# Changing a minibinder against a DUF2521 family protein

The target is a DUF2521 family protein from Ammoniphilus, or possibly one domain of it: MEDNIVSFEKLAVDRHEALQKKALYGIDSQELNKYYEAVVKDTIEHFSFLQKYLAEEFLGDTVIDCFTMGIKASKLRLDGKSVEDIEYVYSHDLQESLAQLSQRHQLYQFLRELDVYSLSMMAEDLGGKWFRKGILYGEKQRKMRLM

The starting design is a 94-residue minibinder: MSEKVEEFLDLLDKYEEKVIELAEKSGKELTPEKIEEFLEIVDENSEEALELLESGEEDIKAEEGLSEEEKLEKIAFVVNFFLQRKERGKERAA

A model of the two together, with the target as the first chain:
Amino acid sequence: MEDNIVSFEKLAVDRHEALQKKALYGIDSQELNKYYEAVVKDTIEHFSFLQKYLAEEFLGDTVIDCFTMGIKASKLRLDGKSVEDIEYVYSHDLQESLAQLSQRHQLYQFLRELDVYSLSMMAEDLGGKWFRKGILYGEKQRKMRLM
Amino acid sequence: MSEKVEEFLDLLDKYEEKVIELAEKSGKELTPEKIEEFLEIVDENSEEALELLESGEEDIKAEEGLSEEEKLEKIAFVVNFFLQRKERGKERAA
């Protein structure tokens, strides 16, 4: 009983790590840096050194989690669903994921309420964009596997 | 090592049990073993790590109206942040 429970948990963790590793490979660093320069840099310019690192860790996790969720959601493309339909279906899961990230990062410990709000708005925009990119990347990967 | 880093470390050492208790209340497990791991990270003396720690201490001192408990909560937060950064660095580098 215990061996089966431990083995099952380990397999679930290994699968999650494999999916995140695939996400990291598929994320285009040039596109991400372009977003950072255009949107993030000026918004966090007044942050302390620690606060900038906290913000960047939070936004980085947003990208990874949302892109990973997009890869998983891309299965629905094979069922004929449009990207727009998938975005609608996943809208609650995306918002829930962002809320959990915000709580896990405990941004209020070192950031003012207005700065946390600004980061949350950026995370919503960033997350939605990389979720869509994750859908497209995941669809491409699945089609390559079928070929 | 800067005076701010030493002040941070002195508070952590003096109030270790309370820092651990406060971390648990926030849903983060912190143990004496993990605090030793944090101290090892600081002892490596990387410029980035020391600058982060100094910035954290500066931010704690600059915020007005913090109770002693609230300051210790922020210390626990910084310790956990360093530990999580180290774990992520290993995973991403591999």

## The site

Binder helices 3 and 4 lie against a mostly helical surface. Target residues F49, L50, Y53, L54 and F110 form a hydrophobic patch, bordered by the polar S48, Q106 and Q109 and the acidic E57 and D61.

All structures and shifts in binding described here come from computation, not experiment. Each round changes the reference, meaning the best binder so far.

## Round 1: S26E + F77M

Binder S26 grazes target Q106, while F77, on helix 4, rests against target L54, Q106, Q109 and F110. The variant is far inferior by the score, and the starting design remains the reference.

No reliable binding arrangement emerges, so new contacts cannot be read. Flexible methionine may be a poor substitute for a broad, flat ring, though S26E could contribute.

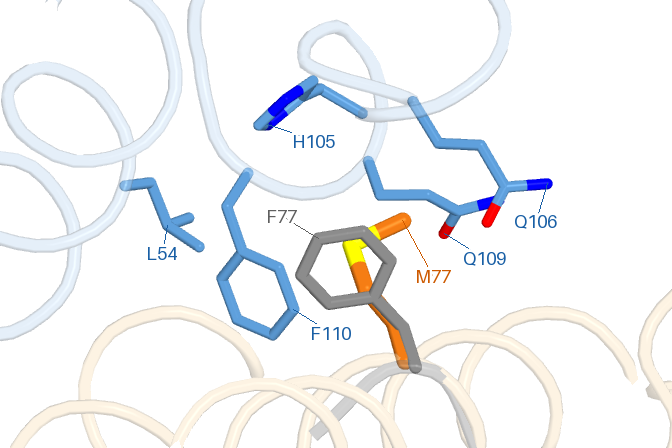
F77M beside target L54, Q106, Q109 and F110, with the old side chain gray, the new one orange and target residues blue. Throughout, dashed lines are the polar contacts of just the one model drawn; the description keeps to bonds found in a majority of the models.

## Round 2: E48M + R85F

Binder E48, on helix 3, lies against target Y53 and hydrogen-bonds to it; R85 only brushes target Y53 and E57. By the score, this pair is inferior, and it is dropped.

Both new side chains touch target Y53, without the hydrogen bond. Their nonpolar contact perhaps fails to repay the loss of polar groups.

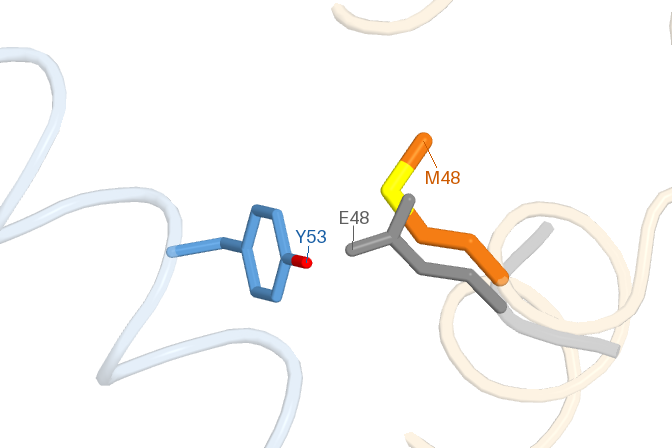
E48M next to target Y53.

## Round 3: E48S + D59N + E73G

Binder E48 engages target Y53, D59 hydrogen-bonds to target S48 and touches F110, and E73 skims target Q109. The result is far inferior by the score, leaving the reference in place.

The binder's position becomes uncertain. Asparagine may accept the hydrogen bond less well than aspartate, and glycine may loosen helix 4.

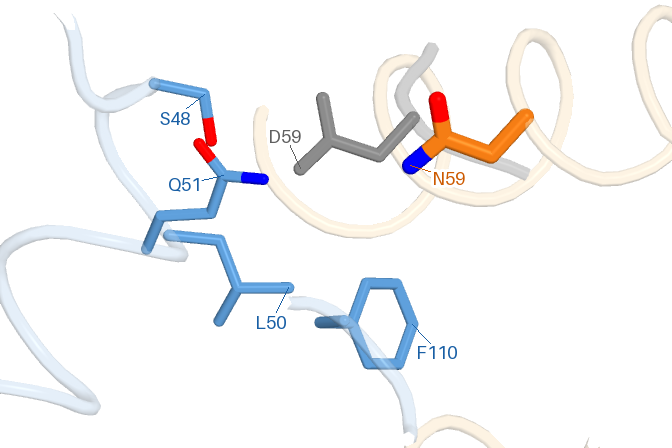
D59N among target S48, L50, Q51 and F110.

## Round 4: E51M + L52R

On helix 3, binder E51 leans on target F49, and L52 nestles among target F49, L50 and Y53. The score marks this variant as greatly inferior, so neither change is kept.

There is no dependable model of the complex. A likely cause is arginine's charge, which is costly to bury in a hydrophobic patch.

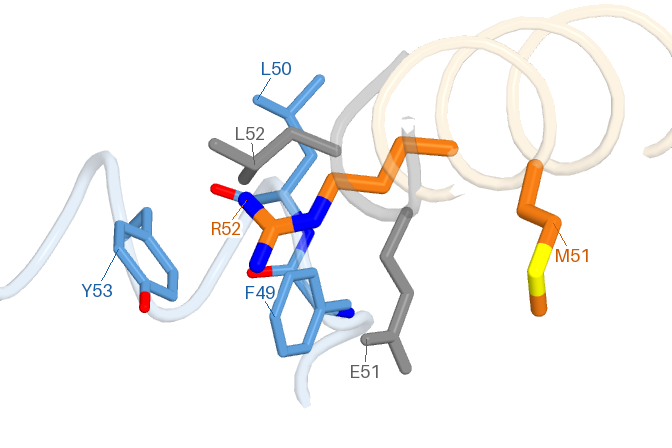
L52R and E51M with target F49, L50 and Y53.

## Round 5: E48L + F81P

Binder E48 contacts target Y53, while F81 spans target L50, Y53, L54 and E57. Far inferior by the score, the variant is set aside.

It finds no clear seat on the target. Proline lacks the backbone hydrogen that a helix uses for bonding, so it probably distorts helix 4.

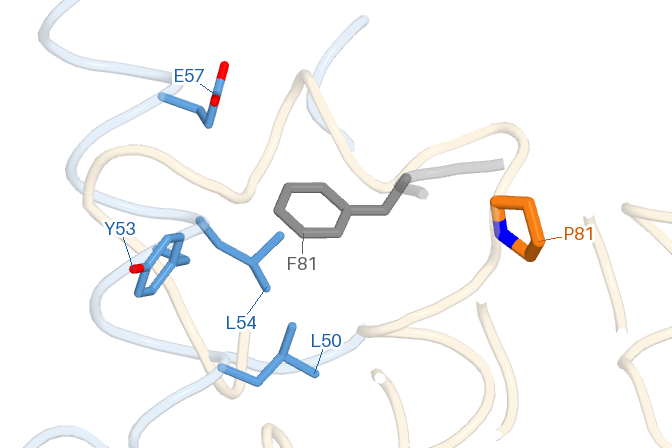
F81P facing target L50, Y53, L54 and E57.

## Round 6: E51K + F77Y

Binder E51 touches target F49, and F77 sits against target L54, Q106, Q109 and F110. This design is superior by the score and becomes the reference.

K51 and Y77 retain those contacts, and Y77 adds a hydrogen bond to the backbone of target H105. Tyrosine plausibly helps by keeping the ring while offering a hydroxyl, although its effect is not separated from that of E51K.

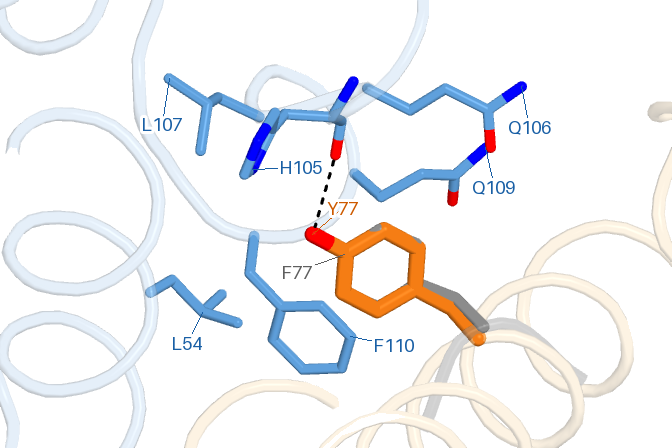
F77Y with target L54, H105, Q106, Q109 and F110.

## Round 7: K51R + L52P + K74Y

Binder K51 meets target F49, and L52 meets target F49, L50 and Y53. Binder K74 lies along target F110 and hydrogen-bonds to the Q109 backbone. Together the changes prove far inferior by the score and are discarded.

No trustworthy placement results. Proline may disrupt helix 3, and tyrosine may be unable to reproduce lysine's hydrogen bond.

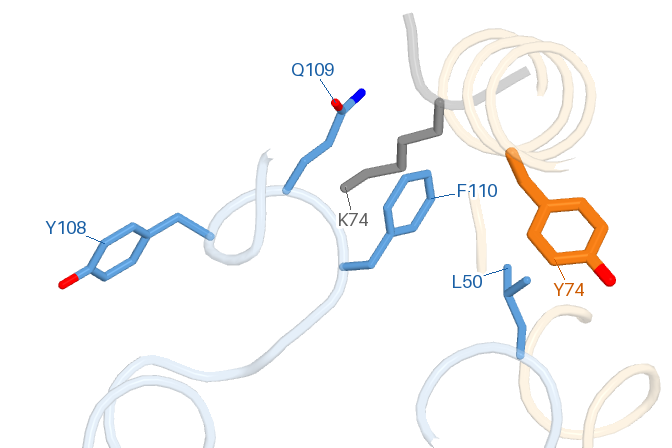
K74Y near target L50, Y108, Q109 and F110.

## Round 8: S26N + K74L

Binder S26 lightly touches target Q106; K74 engages target Q109 and F110. By the score, the variant is inferior by a wide margin, and the reference stands.

The complex is too uncertain to interpret. Leucine's side chain cannot donate a hydrogen bond to target Q109, which may explain the loss, though S26N is not excluded.

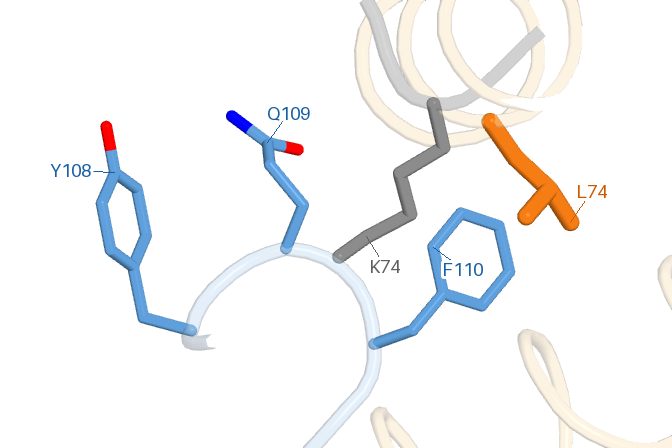
K74L beside target Y108, Q109 and F110.

## Round 9: I35V + R88K + E91R

Binder R88, on helix 4, forms salt bridges with target E57 and D61. Neither I35, on helix 2, nor E91 makes lasting contact. The combination is superior by the score, and all three changes enter the reference.

K88 keeps the same salt bridges, while V35 and R91 still lack steady contact, so the contacts do not explain the gain. Replacing a negative charge with a positive one at binder position 91 might suit the target's acidic edge.

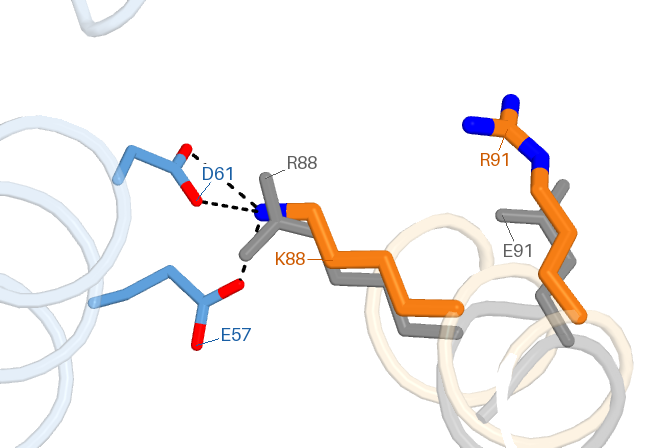
R88K and E91R with target E57 and D61.

## Round 10: T31S + E73T

Binder T31 sits in a loop without sustained target contact, and E73 just reaches target Q109. This pair is inferior by the score and is not retained.

Neither new residue holds a contact, but hydrogen bonds shift elsewhere. Binder K28 switches from the target R104 backbone to Q106, the binder S26 backbone releases target Q106, and binder R85 replaces E48 in bonding to target Y53. The cost may therefore be indirect.

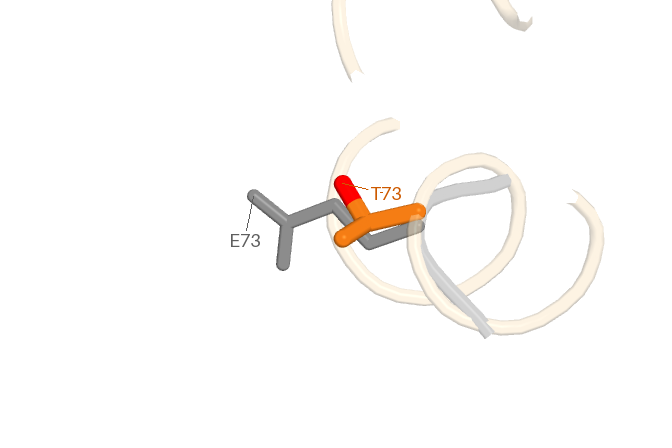
E73T, with no target residue near enough to draw.

## Round 11: S55N + K88S

Binder S55 tucks against target F49 and L50, hydrogen-bonding to their backbone and to S48. Binder K88 pairs with target E57 and D61. The score places the variant as far inferior, so the reference holds.

No convincing complex is predicted. Asparagine may not fit serine's close network, and serine at position 88 cannot form salt bridges.

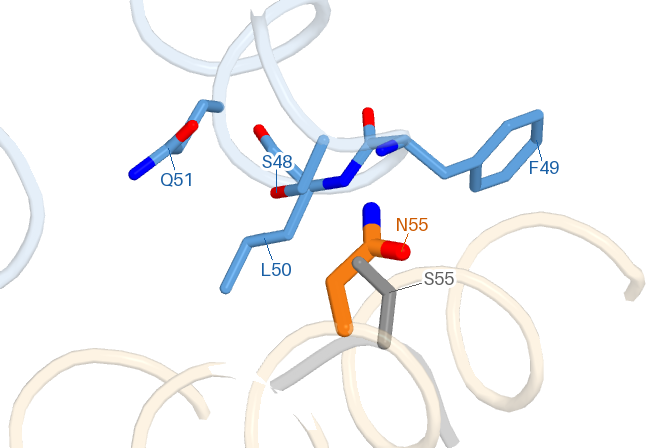
S55N beside target S48, F49, L50 and Q51.

## Round 12: E48A + Y77S

Binder E48 bonds to target Y53; Y77 covers target L54, Q106, Q109 and F110 and bonds to the H105 backbone. The changes are markedly inferior by the score and go no further.

The binding mode is unresolved. Both side chains shrink, and losing the ring at position 77 probably leaves a gap.

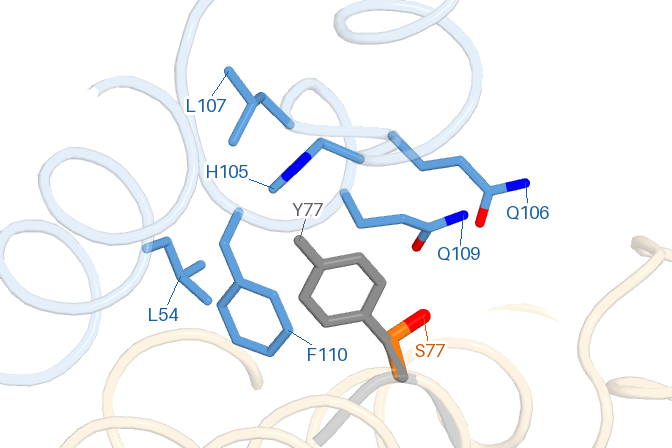
Y77S amid target L54, H105, Q106, Q109 and F110.

## Round 13: S55Y + K74N + Y77V

Each old residue bonds to target backbone: S55 at F49 and L50, K74 at Q109, and Y77 at H105. This variant is far inferior by the score, and the reference is unchanged.

The binder cannot be placed with confidence. Tyrosine may crowd position 55, while asparagine and valine may fall short of the former partners.

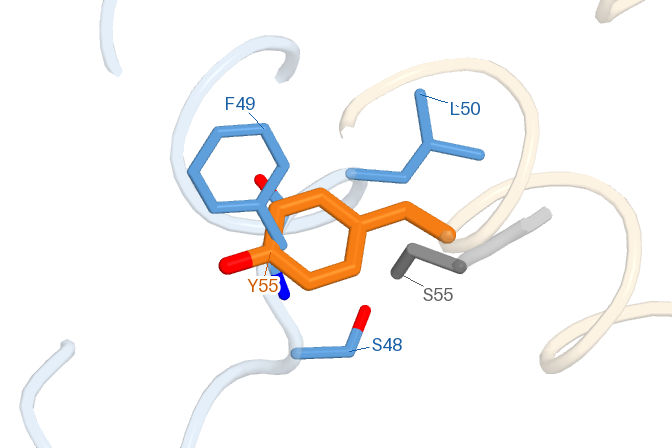
S55Y against target S48, F49 and L50.

## Round 14: I60L + K74V

Binder I60 and K74 both press on target F110, with K74 also bonding to target Q109. By the score, the pair is greatly inferior, and it is rejected.

The prediction settles on no firm arrangement. Valine lacks lysine's reach and amino group, a plausible cause, though leucine's different branching could also matter.

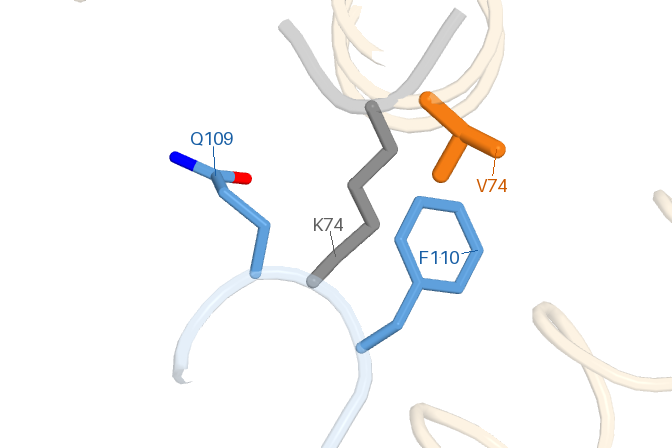
K74V next to target Q109 and F110.

## Round 15: E48F + F81V

Binder E48 touches and hydrogen-bonds to target Y53, while F81 contacts target L50, Y53, L54 and E57. The variant is superior by the score and takes over as the reference.

F48 gives up the hydrogen bond but lies against both target F49 and Y53. V81 keeps only target Y53 and L54. Broader aromatic contact may outweigh the smaller footprint at position 81, or valine may simply fit comfortably; neither change is tested alone.

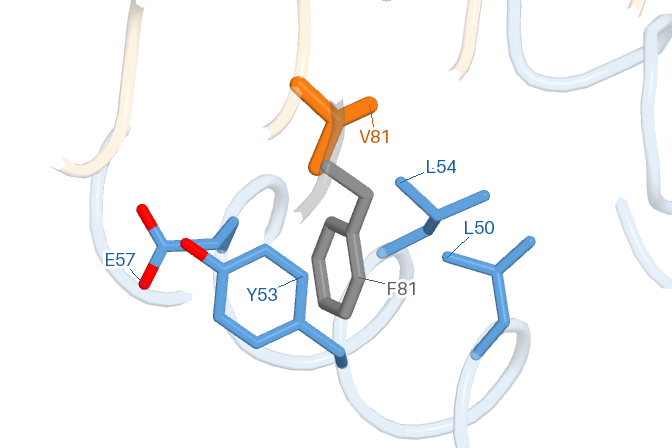
F81V with target L50, Y53, L54 and E57.

## The resulting design

The best design carries I35V + E48F + E51K + F77Y + F81V + R88K + E91R and is far superior to the start by the score, with a confidently modelled interface.

Its sequence is: MSEKVEEFLDLLDKYEEKVIELAEKSGKELTPEKVEEFLEIVDENSEFALKLLESGEEDIKAEEGLSEEEKLEKIAYVVNVFLQRKEKGKRRAA

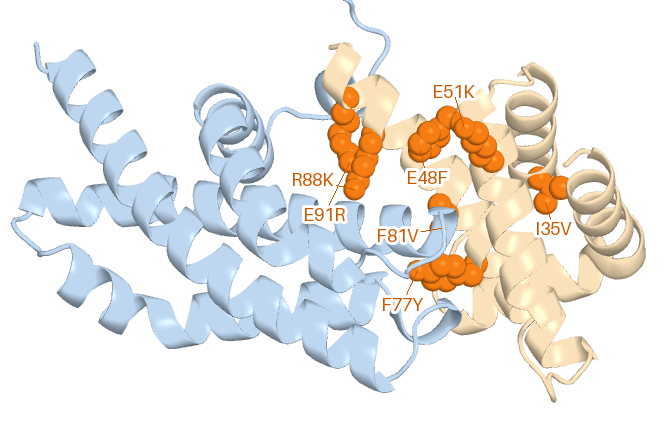
The whole final complex, with the target pale blue, the binder pale orange and side chains that differ from the start as orange spheres.

## What this target wants

The predictions favor nonpolar cover for the hydrophobic patch. Binder F48, L52 and V81 together cover target F49, L50, Y53 and L54, while binder I60 and V78 meet target F110. Position 77 appears to need an aromatic ring, with tyrosine also reaching the target H105 backbone.

Around that core, they favor well-placed polar groups: a small S55 and an acidic D59 at target S48, a long K74 reaching the target Q109 backbone, and a positive charge at position 88 facing target E57 and D61.

They disfavor proline in the contacting helices, charge at binder position 52, larger residues at 55, replacement of K74 and loss of the ring at 77. Because every round combines changes, each of these preferences remains an inference.